Client: The target is a bacterial DUF427 domain-containing protein, with this sequence: MKAIWNNKVIAQSNNTVLVQGNEYFPPDSILKEYFSMTELHTTCPLKGVASYYNINVDGDENLEGAWFYPNPKPGYENISNYVAFWNGIKIEHD

The starting nanobody, numbered sequentially along the chain, is: QVQLVESGGGLVQAEGSLRLSCLVSGDTSSILQEGWYRQAPGKQREFVARIDYRGTLKYADSVRGRFTISKDNSKKTLYLQMGSLQPEDTAVYYCRLEGPESYWGQGTQVTVSS

Consultant: Every structure and binding outcome here is a computational prediction, and none comes from an assay.

Client: The first mutant combines D27M, Y53H and G99I. The binder's Asp27 in CDR1 grazes target Pro45, and Gly99 in CDR3 grazes target Trp86. Tyr53 in CDR2 rests against target Leu40 and Glu64, hydrogen-bonding to the latter. Is this predicted to improve on the starting baseline?

Consultant: No, it is a large step backward. No reliable bound arrangement emerges, so I cannot single out one substitution.

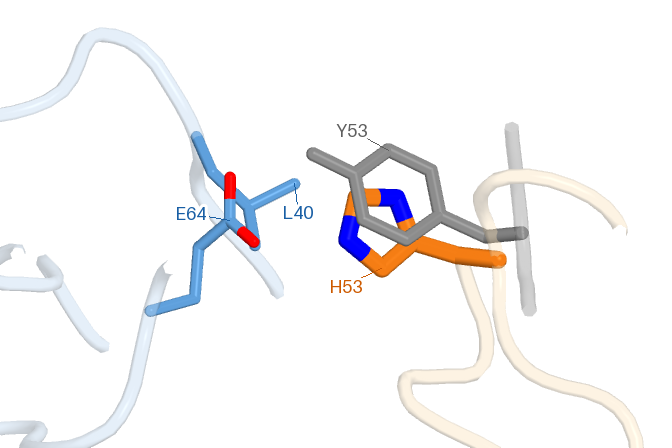
Y53H near target Leu40 and Glu64, with the old side chain gray, the new one orange and target residues blue. Here and below, any dashes link polar atoms that lie close in one sampled model; the text follows the consensus of the predictions, so the two can differ.

Client: Where does G99Q alone stand in predicted binding, given that glycine's faint contact with target Trp86?

Consultant: Behind the baseline. Gln99 only brushes target Thr42 and Tyr52. Binder Ser30 gains contact with target Thr42 and takes over Ser29's hydrogen bond to the target's Thr43 backbone. Binder Pro100 gains target Trp86 but loses its backbone bond to target Asn22, and binder Leu32 leaves target Leu40. Accommodating a side chain here probably shifts both loops.

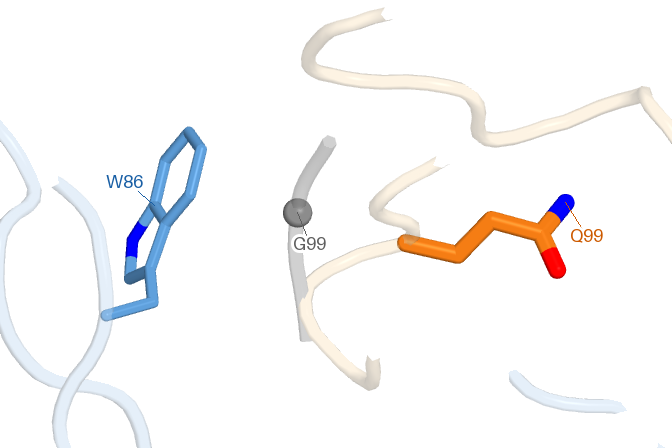
G99Q with target Trp86.

Client: Binder Leu32 in CDR1 nestles against target Leu40, Tyr52 and Trp86. Would L32P be expected to mature affinity?

Consultant: No, predicted affinity erodes sharply. Proline keeps only Trp86, and binder Gln33 loses its hydrogen bond to target Asn87. The short ring probably cannot span this hydrophobic patch, and it may also distort the backbone.

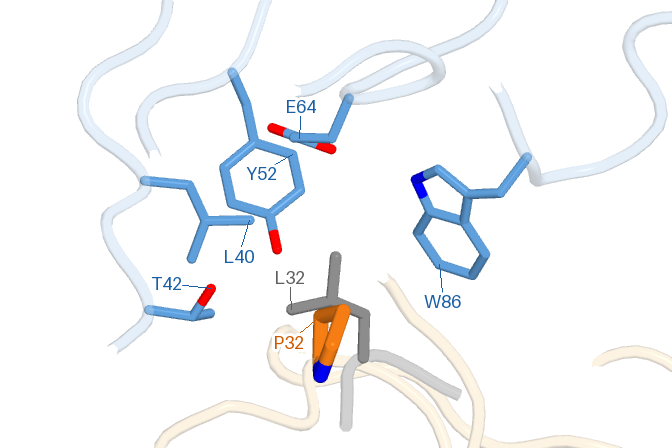
L32P among target Leu40, Thr42, Tyr52, Glu64 and Trp86.

Client: Take L32T, Y53E and G99D, changing that leucine, the tyrosine against target Leu40 and Glu64, and the glycine by target Trp86. Is that a predicted improvement?

Consultant: No, a major setback, with no dependable model of the complex. Less hydrophobic surface and a negative charge near Glu64 are plausible causes, though they cannot be separated.

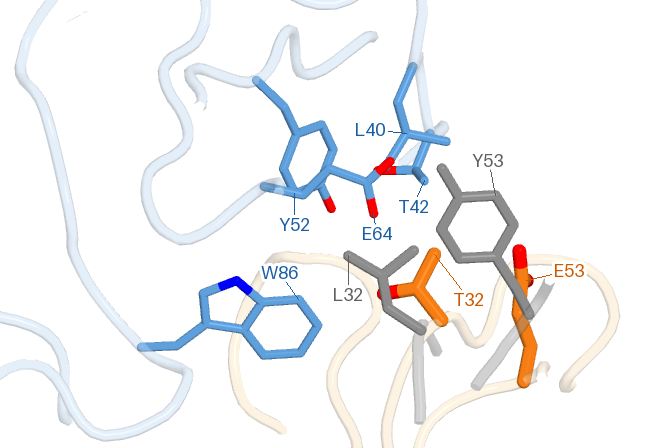
L32T and Y53E with target Leu40, Thr42, Tyr52, Glu64 and Trp86.

Client: Binder Arg54 in CDR2 forms a salt bridge with target Glu64. Where do the predictions put L32R, Y53V and R54H, which replace it along with both residues touching target Leu40?

Consultant: Far behind the baseline, and the nanobody's placement is uncertain. Arginine would bring charge into a hydrophobic patch, while the shorter, mostly neutral histidine is a poor partner for glutamate. Either could contribute.

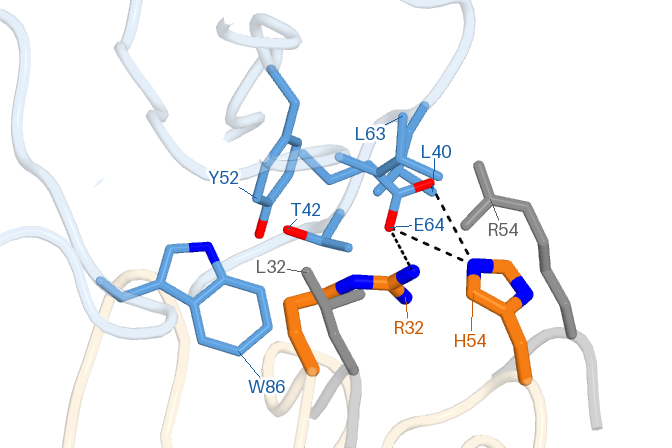
L32R and R54H with target Leu40, Thr42, Tyr52, Leu63, Glu64 and Trp86.

Client: Would S29V, Y53R and R54Y be expected to mature affinity? Binder Ser29 in CDR1 hydrogen-bonds to the target's Thr43 backbone, and the other two residues engage target Glu64.

Consultant: No, predicted affinity falls steeply. Val29 touches Thr43 but has no hydroxyl to bond with it. Arg53 contacts target Leu40 and takes over the salt bridge, while Tyr54 lies against Glu64 and hydrogen-bonds to it. Binder Gln33 loses its bond to target Asn87. Simply retaining a salt bridge appears insufficient.

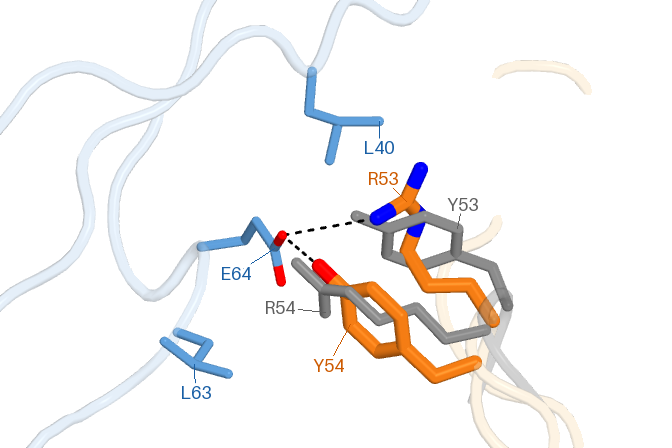
Y53R and R54Y beside target Leu40, Leu63 and Glu64.

Client: Binder Ser30 in CDR1 only skims target Thr42 and Thr43. Is S30D predicted to be an improvement?

Consultant: No, it is roughly equal, so serine stays. Aspartate skims the same residues plus target Cys44, and its charge seems to find no partner.

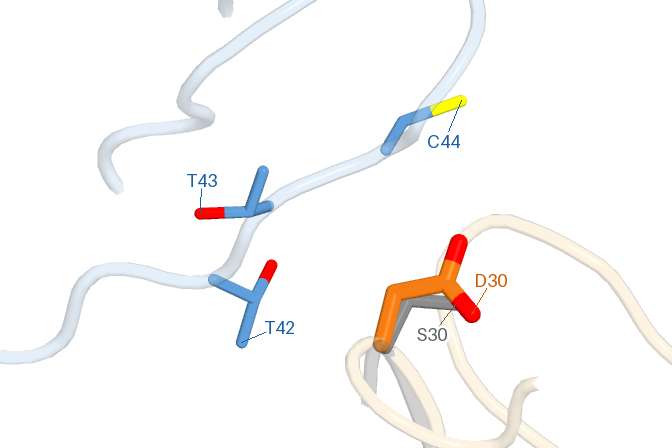
S30D near target Thr42, Thr43 and Cys44.

Client: Binder Glu98 in CDR3 lies against target Trp86. Where does a mutant with L32A, R54H and E98F stand, changing that residue, the leucine in the hydrophobic patch and the arginine paired with target Glu64?

Consultant: Far behind in predicted binding, with no trustworthy docking position. Alanine would leave much of the patch uncovered, histidine would weaken the charge pairing, and phenylalanine might crowd Trp86. Their separate effects are unknown.

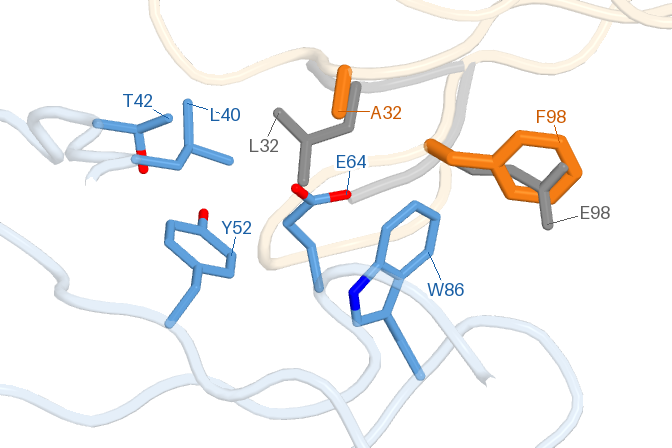
L32A and E98F overlaid on the baseline's pose, with target Leu40, Thr42, Tyr52, Glu64 and Trp86.

Client: Would L32I, at the leucine touching target Leu40, Tyr52 and Trp86, be expected to mature affinity?

Consultant: No, it erodes predicted affinity. Isoleucine reaches the same residues, but binder Gln33 loses its bond to target Asn87. Branching closer to the backbone may alter the fit, suggesting that shape matters as well as hydrophobicity.

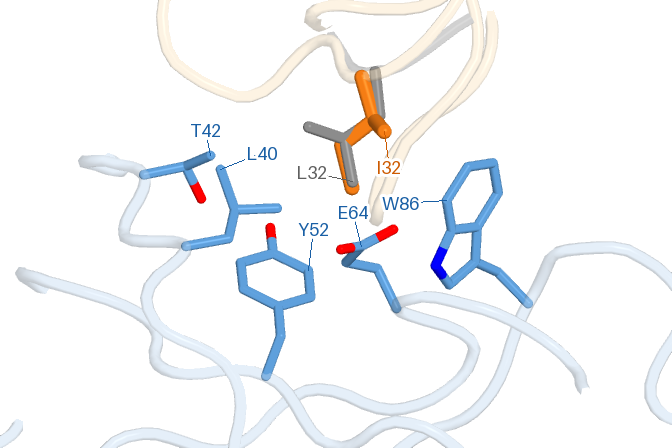
L32I among target Leu40, Thr42, Tyr52, Glu64 and Trp86.

Client: Consider S30K, Y53K and E98P. The old residues respectively skim target Thr42 and Thr43, contact Leu40 and Glu64, and lean on Trp86. Do the predictions show an improvement?

Consultant: No, a large step backward, without a credible bound structure. Proline could disturb the base of CDR3, but either lysine might also be responsible.

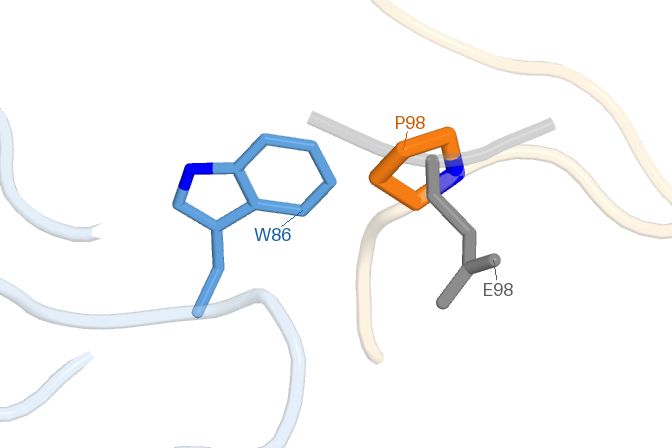
E98P overlaid on the baseline's pose, with target Trp86.

Client: Where does S30T stand in predicted binding, replacing the serine that lightly touches target Thr42 and Thr43?

Consultant: Ahead of the baseline, so it is carried forward. Threonine settles against target Cys44. Its extra methyl group probably supplies nonpolar contact that serine and aspartate lack.

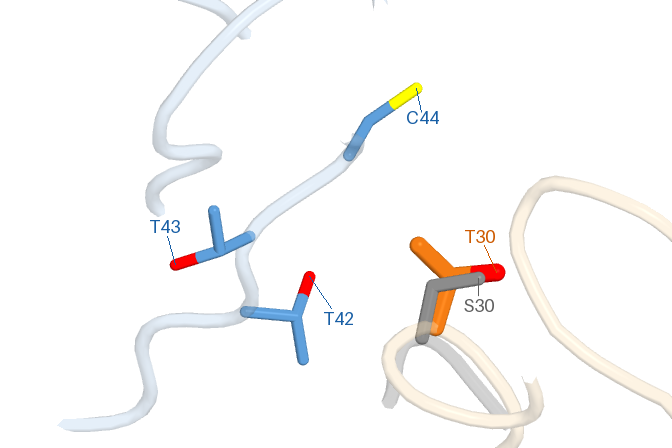
S30T near target Thr42, Thr43 and Cys44.

Client: Binder Glu101 in CDR3 makes a salt bridge with target Lys47. On this new baseline, would E101P be expected to mature affinity?

Consultant: No, predicted affinity drops heavily. Pro101 makes no lasting target contact, and neighboring Pro100 loses its backbone hydrogen bond to target Asn22. Besides removing the charge, consecutive prolines may force the loop into an unsuitable shape.

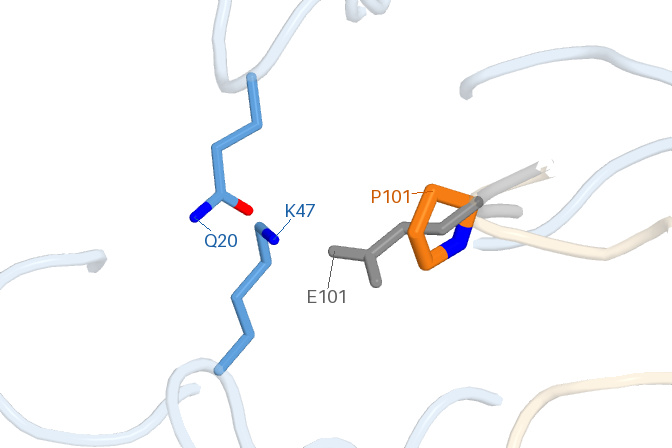
E101P with target Gln20 and Lys47.

Client: Is R54Y alone, replacing the arginine that pairs with target Glu64, a predicted improvement?

Consultant: No, it is a big step backward. Tyr54 touches Glu64 and hydrogen-bonds to it, but the salt bridge is gone and binder Tyr53 loses its own hold on Glu64. A neutral ring apparently cannot replace a long, positively charged side chain here.

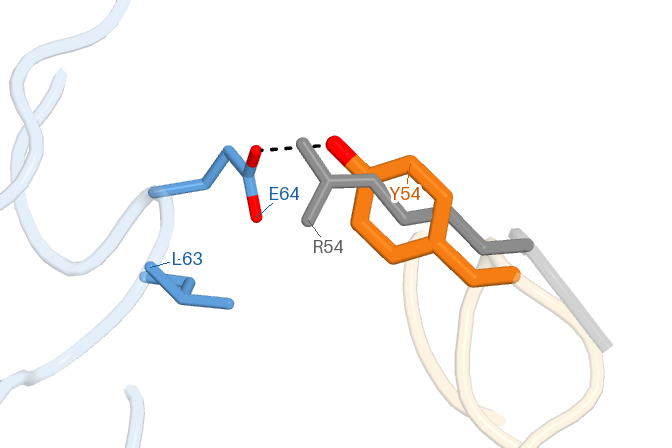
R54Y beside target Leu63 and Glu64.

Client: Now T30V, E98D and P100Q. Binder Thr30 touches target Cys44, and Glu98 touches target Trp86. Pro100 in CDR3 rests on target Tyr52 and Trp67, with a backbone bond to target Asn22. Where does this mutant stand?

Consultant: Ahead in predicted binding, and it becomes the baseline. Val30 keeps Cys44 and Asp98 keeps Trp86. Gln100 retains the Asn22 bond, hydrogen-bonds to target Tyr52, Trp67 and Tyr69, and lies against Trp67 and Tyr69. Its amide seems well suited to the polar groups on these aromatic residues, though no substitution can be credited alone. Binder Glu101 loses its salt bridge to target Lys47, so that pairing appears dispensable here.

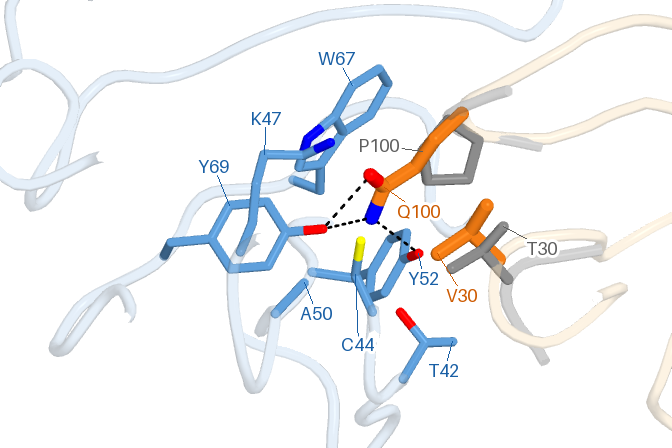
P100Q and T30V with target Thr42, Cys44, Lys47, Ala50, Tyr52, Trp67 and Tyr69.

Client: Would Y53V be expected to mature affinity? The tyrosine still contacts target Leu40 and Glu64, hydrogen-bonding to the glutamate.

Consultant: No, predicted affinity stays about flat, and tyrosine is retained. Valine keeps Leu40 but gives up Glu64. Nonpolar contact may be enough at this position while binder Arg54 remains to pair with the glutamate.

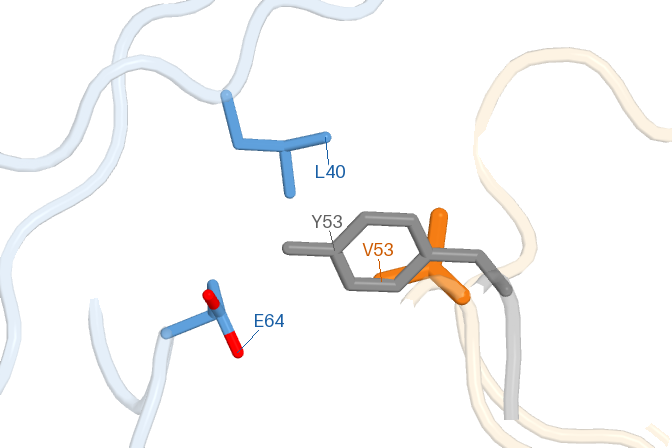
Y53V beside target Leu40 and Glu64.

Client: What about L32H, D98Y and Q100I? Binder Leu32 covers the hydrophobic patch, Asp98 touches target Trp86, and Gln100 bonds to target Asn22, Tyr52, Trp67 and Tyr69. Is this a predicted improvement?

Consultant: No, a severe step backward, with no convincing binding position. Isoleucine cannot make glutamine's side-chain hydrogen bonds, and the new rings may fit poorly around Trp86, but the cause is unresolved.

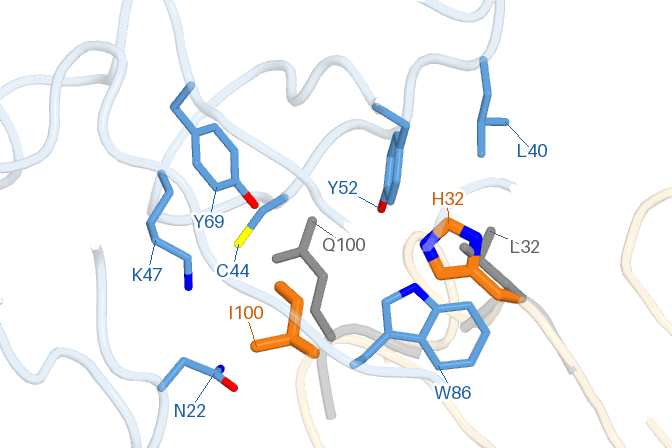
Q100I and L32H overlaid on the baseline's pose, with target Asn22, Leu40, Cys44, Lys47, Tyr52, Tyr69 and Trp86.

Client: Where do the predictions place L32N, Y53K and Q100W, replacing both residues against target Leu40 and the glutamine bonded to the target's aromatic cluster?

Consultant: Far behind the baseline, with no well-defined complex. Asparagine is polar for the hydrophobic patch and tryptophan may be too bulky for glutamine's place, although lysine's part is unknown.

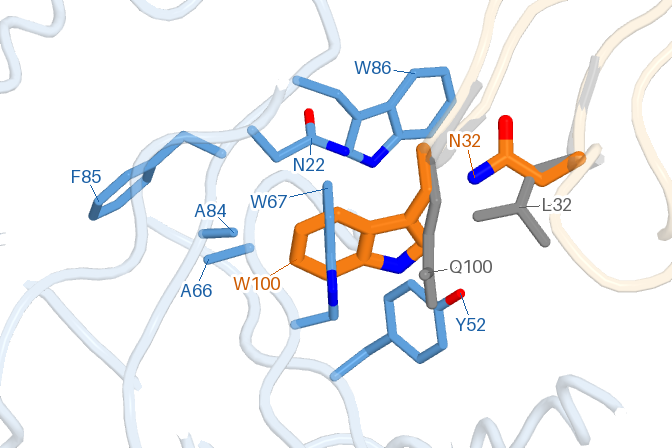
Q100W and L32N overlaid on the baseline's pose, with target Asn22, Tyr52, Ala66, Trp67, Ala84, Phe85 and Trp86.

Client: Which design comes out best overall?

Consultant: The one carrying S30V, E98D and P100Q relative to the start. It is predicted to bind far better than the starting nanobody, with a confidently modelled interface. Its sequence is: QVQLVESGGGLVQAEGSLRLSCLVSGDTSVILQEGWYRQAPGKQREFVARIDYRGTLKYADSVRGRFTISKDNSKKTLYLQMGSLQPEDTAVYYCRLDGQESYWGQGTQVTVSS

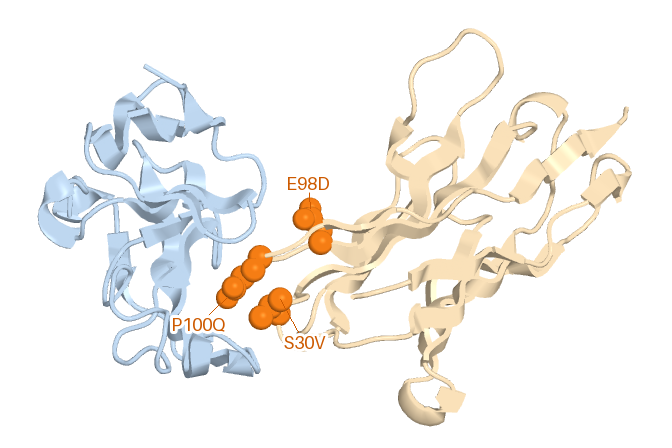
The final complex, with the target pale blue, the binder pale orange and side chains that differ from the start as orange spheres.

Client: What does this target want from a binder?

Consultant: The predictions favor leucine at binder position 32, against target Leu40, Tyr52 and Trp86, and arginine at 54, paired with target Glu64. At 30 they favor a small, branched side chain, threonine or valine, against target Cys44. Position 53 accepts tyrosine or valine against Leu40.

The best design also has Gln100 hydrogen-bonding to the target's aromatic cluster and Asn22, Asp98 and Gln33 against Trp86, Ser29 bonding to the Thr43 backbone, and Asp27 against Pro45. The individual contributions of these residues are untested.

The predictions argue against proline at 32 or 101, even isoleucine at 32, tyrosine at 54, and glutamine in place of Gly99. Evidence against other substitutions comes only from combinations. Overall, they favor keeping the leucine and arginine anchors, preserving loop shape, and adding close nonpolar contact and hydrogen bonds around them.